# Shaping a minibinder against an acyl-CoA transferase

Target, an acyl-CoA transferase from a Gammaproteobacteria bacterium (possibly a single domain): MKNMFSTSCCTTPEEIRALLERAEDAVPQPRREREKPSVALVLHGPEIDIFAIGNYAKYKDIVDLAAKLDAYGIIDVKMCLSTMRRRGLDDDDVPPFVELVPYGPDEIERLKREGYIYL

Starting 88-residue minibinder: DDFLERFIRSLERAKGSVKEFIRVVRESLIELIDEVGFSGKTRKLIFLIQREVKRLERSELEKVTREARERVIRLFREVAREFAEEQQ

This is the structural model for those sequences.
Amino acid sequence: MKNMFSTSCCTTPEEIRALLERAEDAVPQPRREREKPSVALVLHGPEIDIFAIGNYAKYKDIVDLAAKLDAYGIIDVKMCLSTMRRRGLDDDDVPPFVELVPYGPDEIERLKREGYIYL
Amino acid sequence: DDFLERFIRSLERAKGSVKEFIRVVRESLIELIDEVGFSGKTRKLIFLIQREVKRLERSELEKVTREARERVIRLFREVAREFAEEQQ
């Protein structure tokens, strides 16, 4: 049974933190190599600002938790390039661990085809 | 010290396929984050190591290049250096 989740419905810092905390609780074994992460967080709306480096002081705890879970192989954080450009962010404004994808909605559909369940 | 030398030795010994190198890097990265955390200048360096892992995962190469290996090792050394300076 897959426990993989795709989420683009989380738009507030509190919703994103809750998702990350649930993911951490659900998969407590960070050392195991995984073929796919348990969670893919696809950022494609105004919430991308949470991961903008210029806002780090405000969202430090969320960004660092996401980075830890990414290193553990539990979560992938992905950001929509289309949304970045509309909001004036370039690649240097985003933490290096975040994967940049051309268009968030297309990435969500790709993840669904890979077996991720939309939250 | 023993902490840093263990990681560097593991990375230098991880020869062969990109898949095997990534496994060693991830295990070392997890232990590094557990010991160092995300603080000061070490945070960005750790993020850069994570990016190198993702670049290797997406590469079409079967074997890790000397340049990629040295780049990852350099980042681990820089984290250790910055962490030591933060303890002073």

The target site combines a helical stretch from Asp64 to Tyr72, nearby Tyr56 and Asp76, and loops at Pro30–Pro37 and Pro95–Phe97. The binder faces it with its second and third helices and the loop between them. All structures and outcomes here come from computation, and none has been measured.

Each design is built on the running best and compared with it. Residues belong to the binder unless marked as the target's.

## 1. Positions 23, 31 and 47

How does p.Arg23Lys + p.Glu31Asp + p.Phe47Thr affect the starting design?

Result: It is expected to give a much weaker binder and is dropped. In the third helix, Phe47 rests on target Ala67, Pro95, Pro96 and Phe97, while threonine keeps only the last two. Lys23 makes no lasting contact, and Arg26 loses its backbone hydrogen bonds to target Asp70 and Ala71. Asp31 does gain a salt bridge to target Arg32. Lost hydrophobic packing is a plausible cause, but no replacement is isolated.

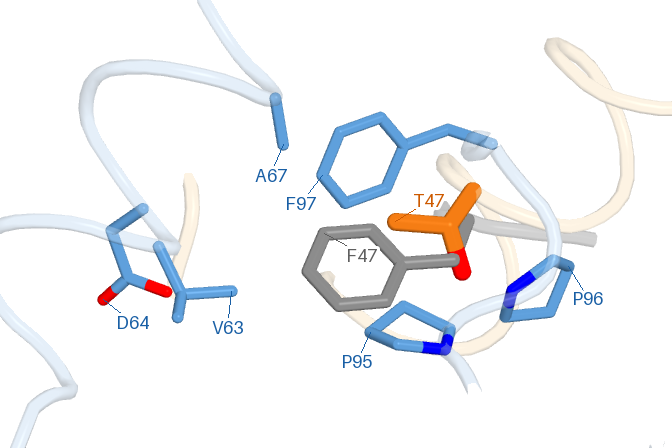
View of p.Phe47Thr, old side chain gray and new orange, with target residues including Ala67, Pro96 and Phe97 in blue. Throughout, dashed lines are the polar contacts of just the one model drawn; the text counts only contacts that most of the models share.

## 2. Position 47

What does p.Phe47Ile do on its own?

Result: The replacement is predicted to be severely damaging, so Phe47 stays. No reliable bound arrangement emerges. Isoleucine is hydrophobic, but its short, branched shape probably cannot cover the target's prolines and Phe97 as a flat ring does.

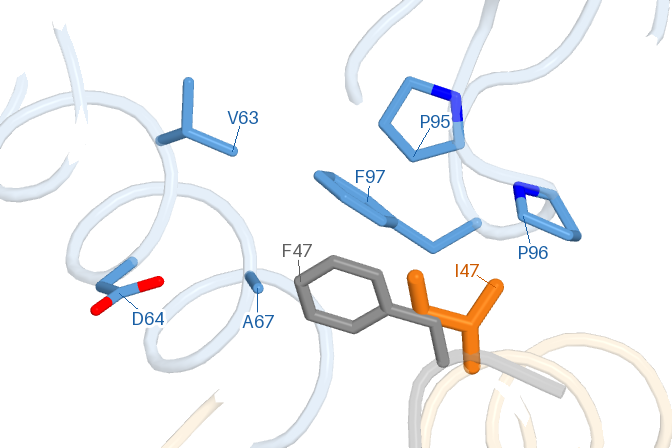
Position 47 in p.Phe47Ile, with target Ala67, Pro95, Pro96 and Phe97.

## 3. Position 29

How does p.Leu29Phe fare in the second helix?

Result: This design is expected to be a stronger binder and becomes the running best. Leucine touches target Ala71, while phenylalanine also reaches Tyr72. Ile33 settles against target Lys68 and Tyr72, although Ile30 and Asp34 lose their contacts with that tyrosine. The broader ring seems to fill this nonpolar patch better.

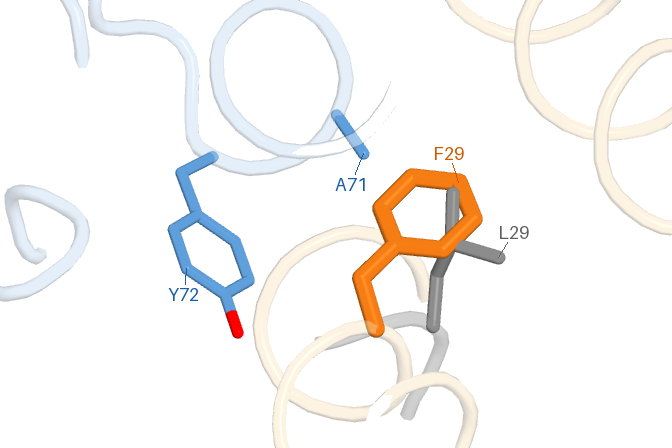
The p.Leu29Phe replacement beside target Ala71 and Tyr72.

## 4. Position 30

What follows from p.Ile30Val, which removes one methyl group?

Result: A much weaker binder is expected, and Ile30 is kept. Valine preserves the packing on target Pro30 and adds contact with Tyr72, so the contacts do not explain the loss.

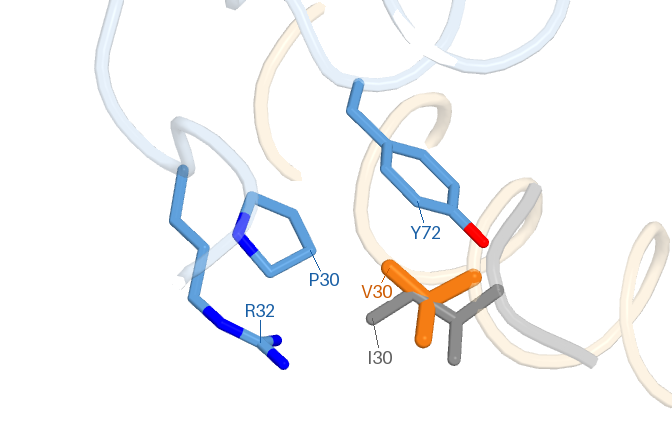
Target Pro30, Arg32 and Tyr72 around p.Ile30Val.

## 5. Positions 29, 33 and 48

What is the effect of p.Phe29Arg + p.Ile33Thr + p.Leu48Val?

Result: The set is predicted to be highly damaging and is discarded. The model cannot place this binder with confidence. Previously, Phe29 and Ile33 covered target Lys68, Ala71 and Tyr72, and Leu48 lay on target Pro96. Adding charge and polarity while shortening side chains probably erodes that packing, though the blame cannot be divided.

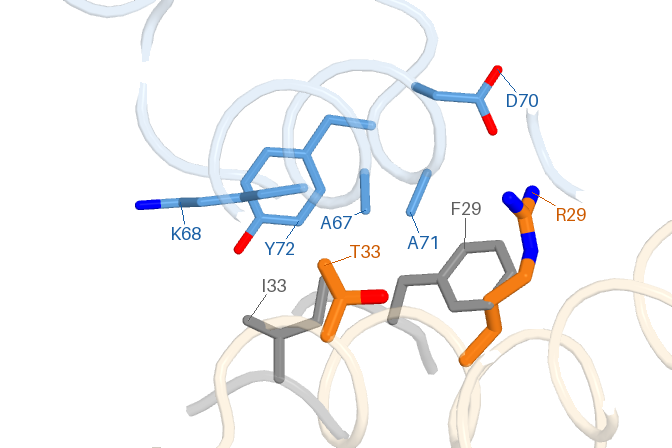
Both p.Phe29Arg and p.Ile33Thr, near target Lys68, Ala71 and Tyr72.

## 6. Position 50

How does the third helix respond to p.Gln50Ile?

Result: The replacement is predicted to be advantageous and is carried forward. Glutamine hydrogen-bonds to the backbone of target Ala67 and touches Ala71 and Phe97. Isoleucine gives up that bond but packs against all of these, plus target Asp70. In this largely nonpolar setting, hydrophobic fit appears to be worth more than the hydrogen bond.

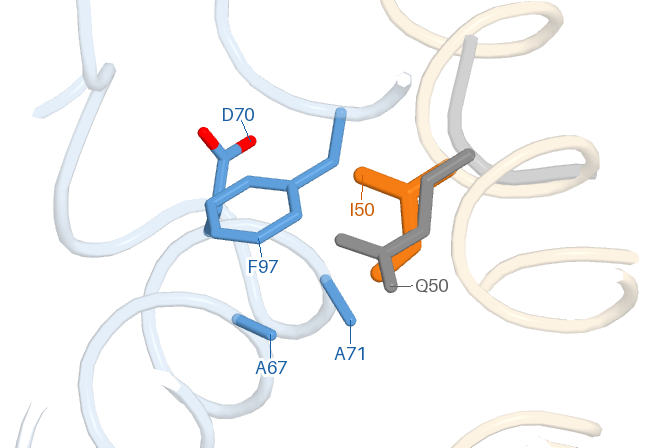
Target Ala67, Asp70, Ala71 and Phe97 surrounding p.Gln50Ile.

## 7. Positions 47, 56 and 57

What happens with p.Phe47Trp + p.Leu56Tyr + p.Glu57Ser?

Result: A stronger binder is expected, and all three replacements enter the running best. Trp47 keeps target Pro95, Pro96 and Phe97, leaves Ala67, and extends to target Ile53 and Tyr56. The binder's own Tyr56 forms a backbone hydrogen bond with target Arg34, which leucine only grazed; position 57 still just brushes it. Ile22 and Arg26 gain contacts along the same target loop, while Glu27, Ile33 and Phe38 each shed some packing. The larger ring may help, but the gain belongs to the set.

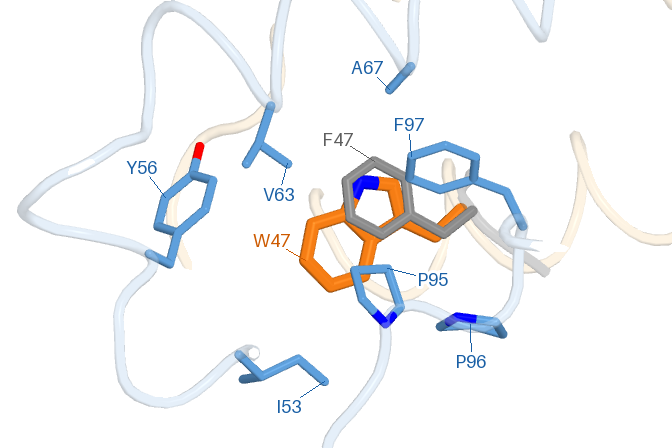
The p.Phe47Trp replacement among target Ile53, Tyr56, Pro95, Pro96 and Phe97.

## 8. Position 54

How does p.Lys54Tyr compare with the running best?

Result: It is expected to be a far weaker binder, so Lys54 remains. No trustworthy complex is predicted. Lysine forms salt bridges with target Asp70 and Asp76 and hydrogen-bonds to the backbone of Val77 and Phe97. A neutral, rigid tyrosine presumably cannot reproduce that network.

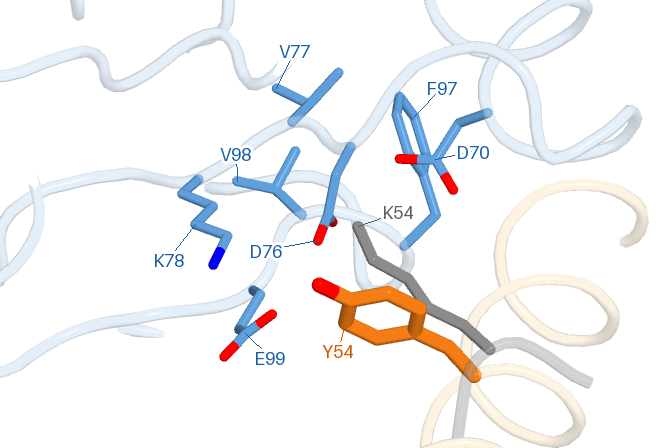
The p.Lys54Tyr variant laid onto the earlier pose, near target Asp70, Asp76, Val77 and Phe97.

## 9. Positions 22, 38 and 48

What does p.Ile22Ala + p.Phe38Leu + p.Leu48Lys bring?

Result: The combination is predicted to be very damaging and is set aside. Ala22 loses isoleucine's packing on target Glu33 and Arg34, and Arg23 and Arg26 loosen their hold on that loop. Leu38 touches target Lys68 instead of Asp64 and Ala67, while Lys48 still meets target Pro96. The smaller side chains may cost packing, but their separate effects are unknown.

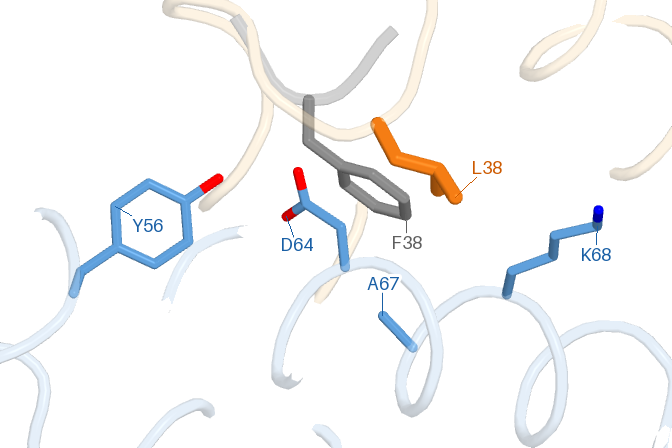
Position 38 in p.Phe38Leu, with target Asp64, Ala67 and Lys68.

## 10. Position 51

What is the outcome of p.Arg51Gln?

Result: A much weaker binder is expected, and the replacement is rejected. Arg51, in the third helix, lies against target Pro96; with glutamine, the binder's placement becomes uncertain. Arginine's length or its charge may matter, though that contact alone hardly explains so large an effect.

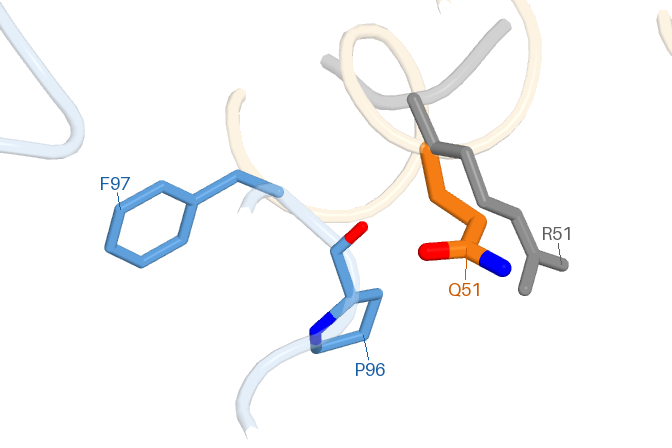
The p.Arg51Gln replacement beside target Pro96 and Phe97.

## 11. Positions 22, 43 and 59

How does p.Ile22Leu + p.Arg43Lys + p.Ser59Ala perform?

Result: These replacements are predicted to be severely damaging together, and none is kept. They leave no dependable binding mode. In the running best, Ile22 packs on target Glu33 and Arg34, Arg43 on target Tyr56, and Ser59 makes a backbone hydrogen bond with target Arg34. Chemically similar substitutes can still differ in shape, but which matters here is unresolved.

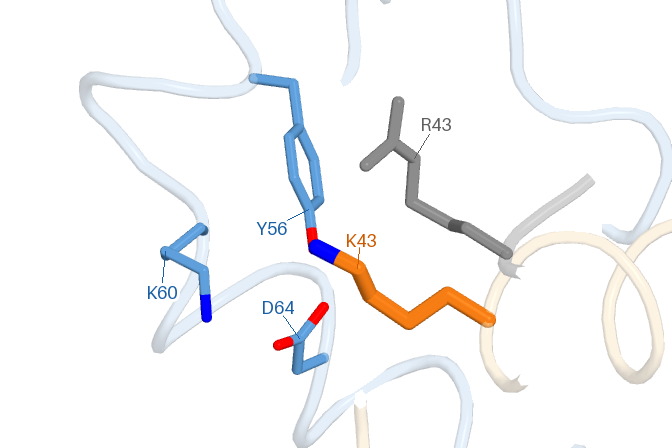
The p.Arg43Lys replacement overlaid on the earlier pose, with target Tyr56, Lys60 and Asp64.

## 12. Position 18

What does p.Val18Lys do at the edge of the interface?

Result: This design is expected to be a far weaker binder, and Val18 stays. Valine only skims target Arg34, and lysine finds no steady partner. Ile22, Arg23 and Arg26 all lose contacts with the target's Arg31–Arg34 loop. Added positive charge may repel this arginine-rich stretch.

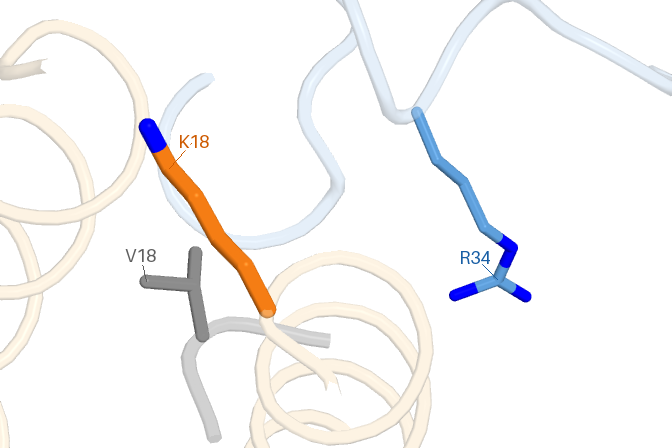
Target Arg34 and the p.Val18Lys replacement.

## 13. Position 54

How does the charge reversal p.Lys54Asp play out?

Result: It is predicted to be highly damaging and is not adopted. Lysine's salt bridges and hydrogen bonds vanish, and aspartate sits close to the like-charged target Asp70. Arg58 gains a salt bridge to that target residue, evidently without compensating. Together with the tyrosine variant, this suggests a need for positive charge here.

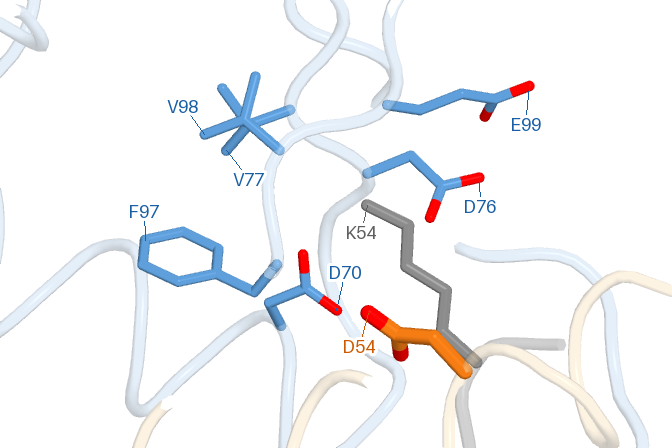
The p.Lys54Asp replacement facing target Asp70, Asp76, Val77 and Phe97.

## 14. Position 51

What comes of p.Arg51His?

Result: Again a much weaker binder is expected, so Arg51 is retained. The model finds no convincing placement. Histidine, like glutamine, is shorter than arginine and mostly uncharged, so reach toward target Pro96 and charge both remain possible explanations.

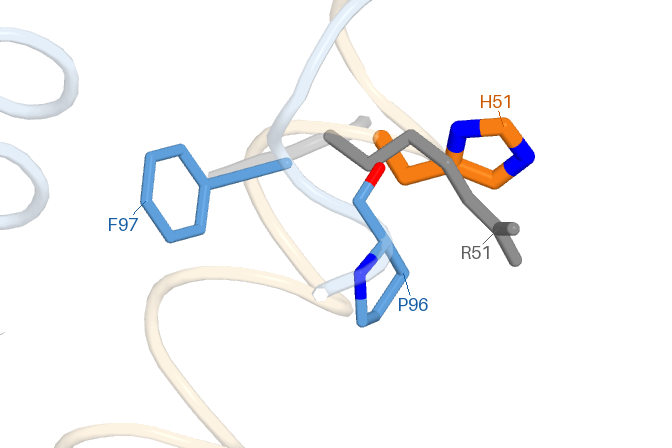
The p.Arg51His variant superposed on the earlier pose, beside target Pro96 and Phe97.

## 15. Position 38

How does the connecting loop take p.Phe38Tyr?

Result: The replacement is predicted to be very damaging, and Phe38 stays. Both rings pack on target Asp64 and Ala67. Elsewhere, Ile50 loses target Asp70 and Val18 gains target Arg34. The added hydroxyl may be awkward to bury, but these contacts do not account for the size of the drop.

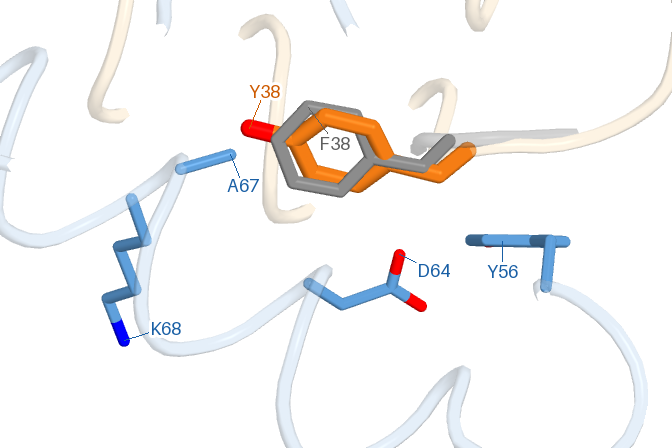
Target Tyr56, Asp64, Ala67 and Lys68 around p.Phe38Tyr.

## 16. Position 29

What happens when p.Phe29Leu restores the original residue?

Result: The design is expected to be a weaker binder, so Phe29 is kept. Leucine holds target Ala71 but loses Tyr72, and Ile33 comes away from target Lys68. Although Ile30 regains target Tyr72, the outcome mirrors design 3 and supports an aromatic ring at position 29.

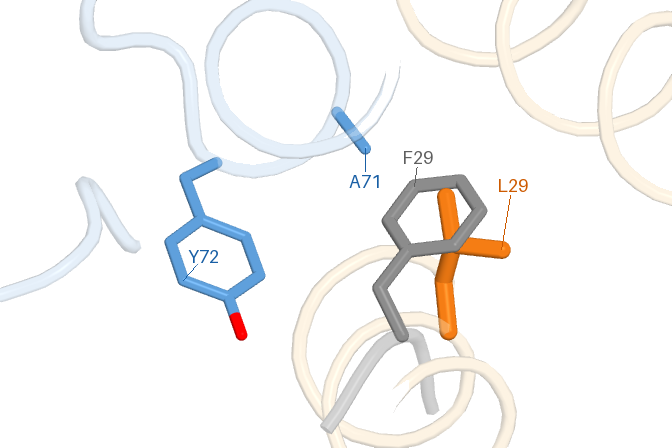
The p.Phe29Leu replacement next to target Ala71 and Tyr72.

## 17. Positions 18, 38 and 51

How does p.Val18Arg + p.Phe38Leu + p.Arg51Asn fare?

Result: A far weaker binder is expected, and the set is dropped. No reliable complex emerges. It adds positive charge near target Arg34, removes the ring from target Asp64 and Ala67, and shortens the side chain over target Pro96. Each change resembles an earlier unfavorable one, so any could contribute.

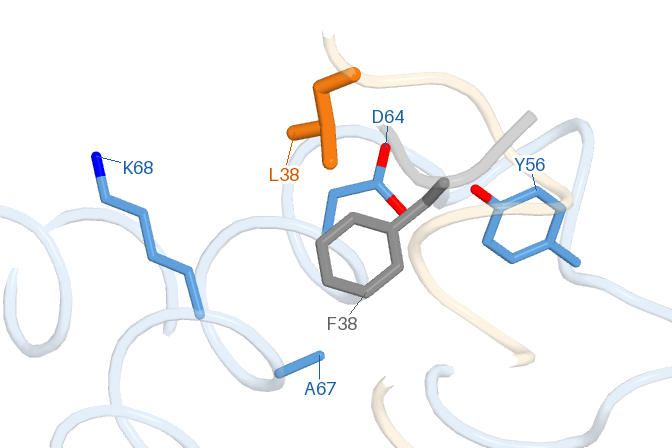
The p.Phe38Leu replacement placed on the earlier pose, with target Asp64, Ala67 and Lys68.

## 18. Position 26

What does p.Arg26Trp do in the second helix?

Result: It is predicted to be severely damaging, and Arg26 remains. The binder can no longer be positioned confidently. Arginine hydrogen-bonds to the backbone of target Arg31, Glu33 and Ala71 while packing on Arg31 and Tyr72. Tryptophan, bulky and with a lone side-chain donor, probably cannot bridge loop and helix this way.

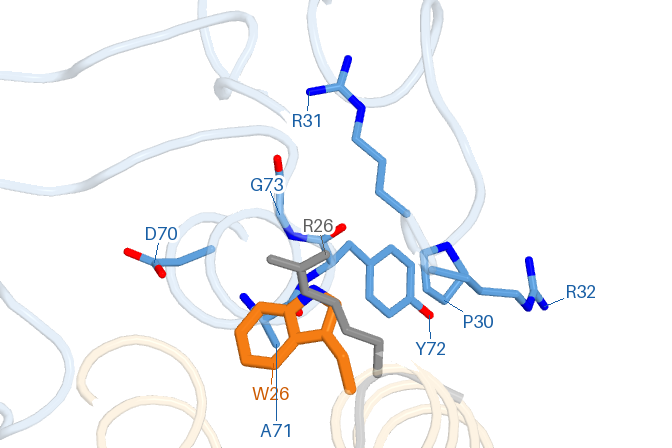
The p.Arg26Trp variant laid onto the earlier pose, near target Arg31, Ala71 and Tyr72.

## What this target wants from a binder

The overall best is design 7, carrying p.Leu29Phe + p.Phe47Trp + p.Gln50Ile + p.Leu56Tyr + p.Glu57Ser. Its interface is modelled confidently, and it is expected to be a much stronger binder than the starting design.

Final sequence: DDFLERFIRSLERAKGSVKEFIRVVRESFIELIDEVGFSGKTRKLIWLIIREVKRYSRSELEKVTREARERVIRLFREVAREFAEEQQ

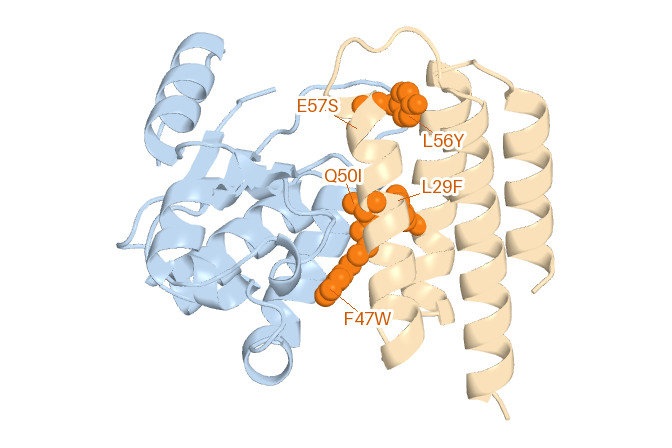
The whole final complex, target pale blue and binder pale orange, with side chains that differ from the start as orange spheres.

The predictions favor a hydrophobic center: a large aromatic at position 47 over target Pro95–Phe97, isoleucine at 50 between target Ala67, Ala71 and Phe97, and phenylalanine at 29 against target Ala71 and Tyr72. They also prefer Ile30 to valine and Phe38 to tyrosine, for less evident reasons.

Around that center, they favor long, positive side chains in specific places: Lys54 at target Asp70 and Asp76, Arg26 bonding to the target backbone, and Arg51 over target Pro96. Tyr56, Ser59 and Leu61 add backbone hydrogen bonds with target Arg34, though their individual worth is untested.

The predictions argue against small branched residues at 47, shorter ones at 51, loss of the positive charge at 54, a bulky ring at 26, and added positive charge at 18 beside the target's arginine-rich loop.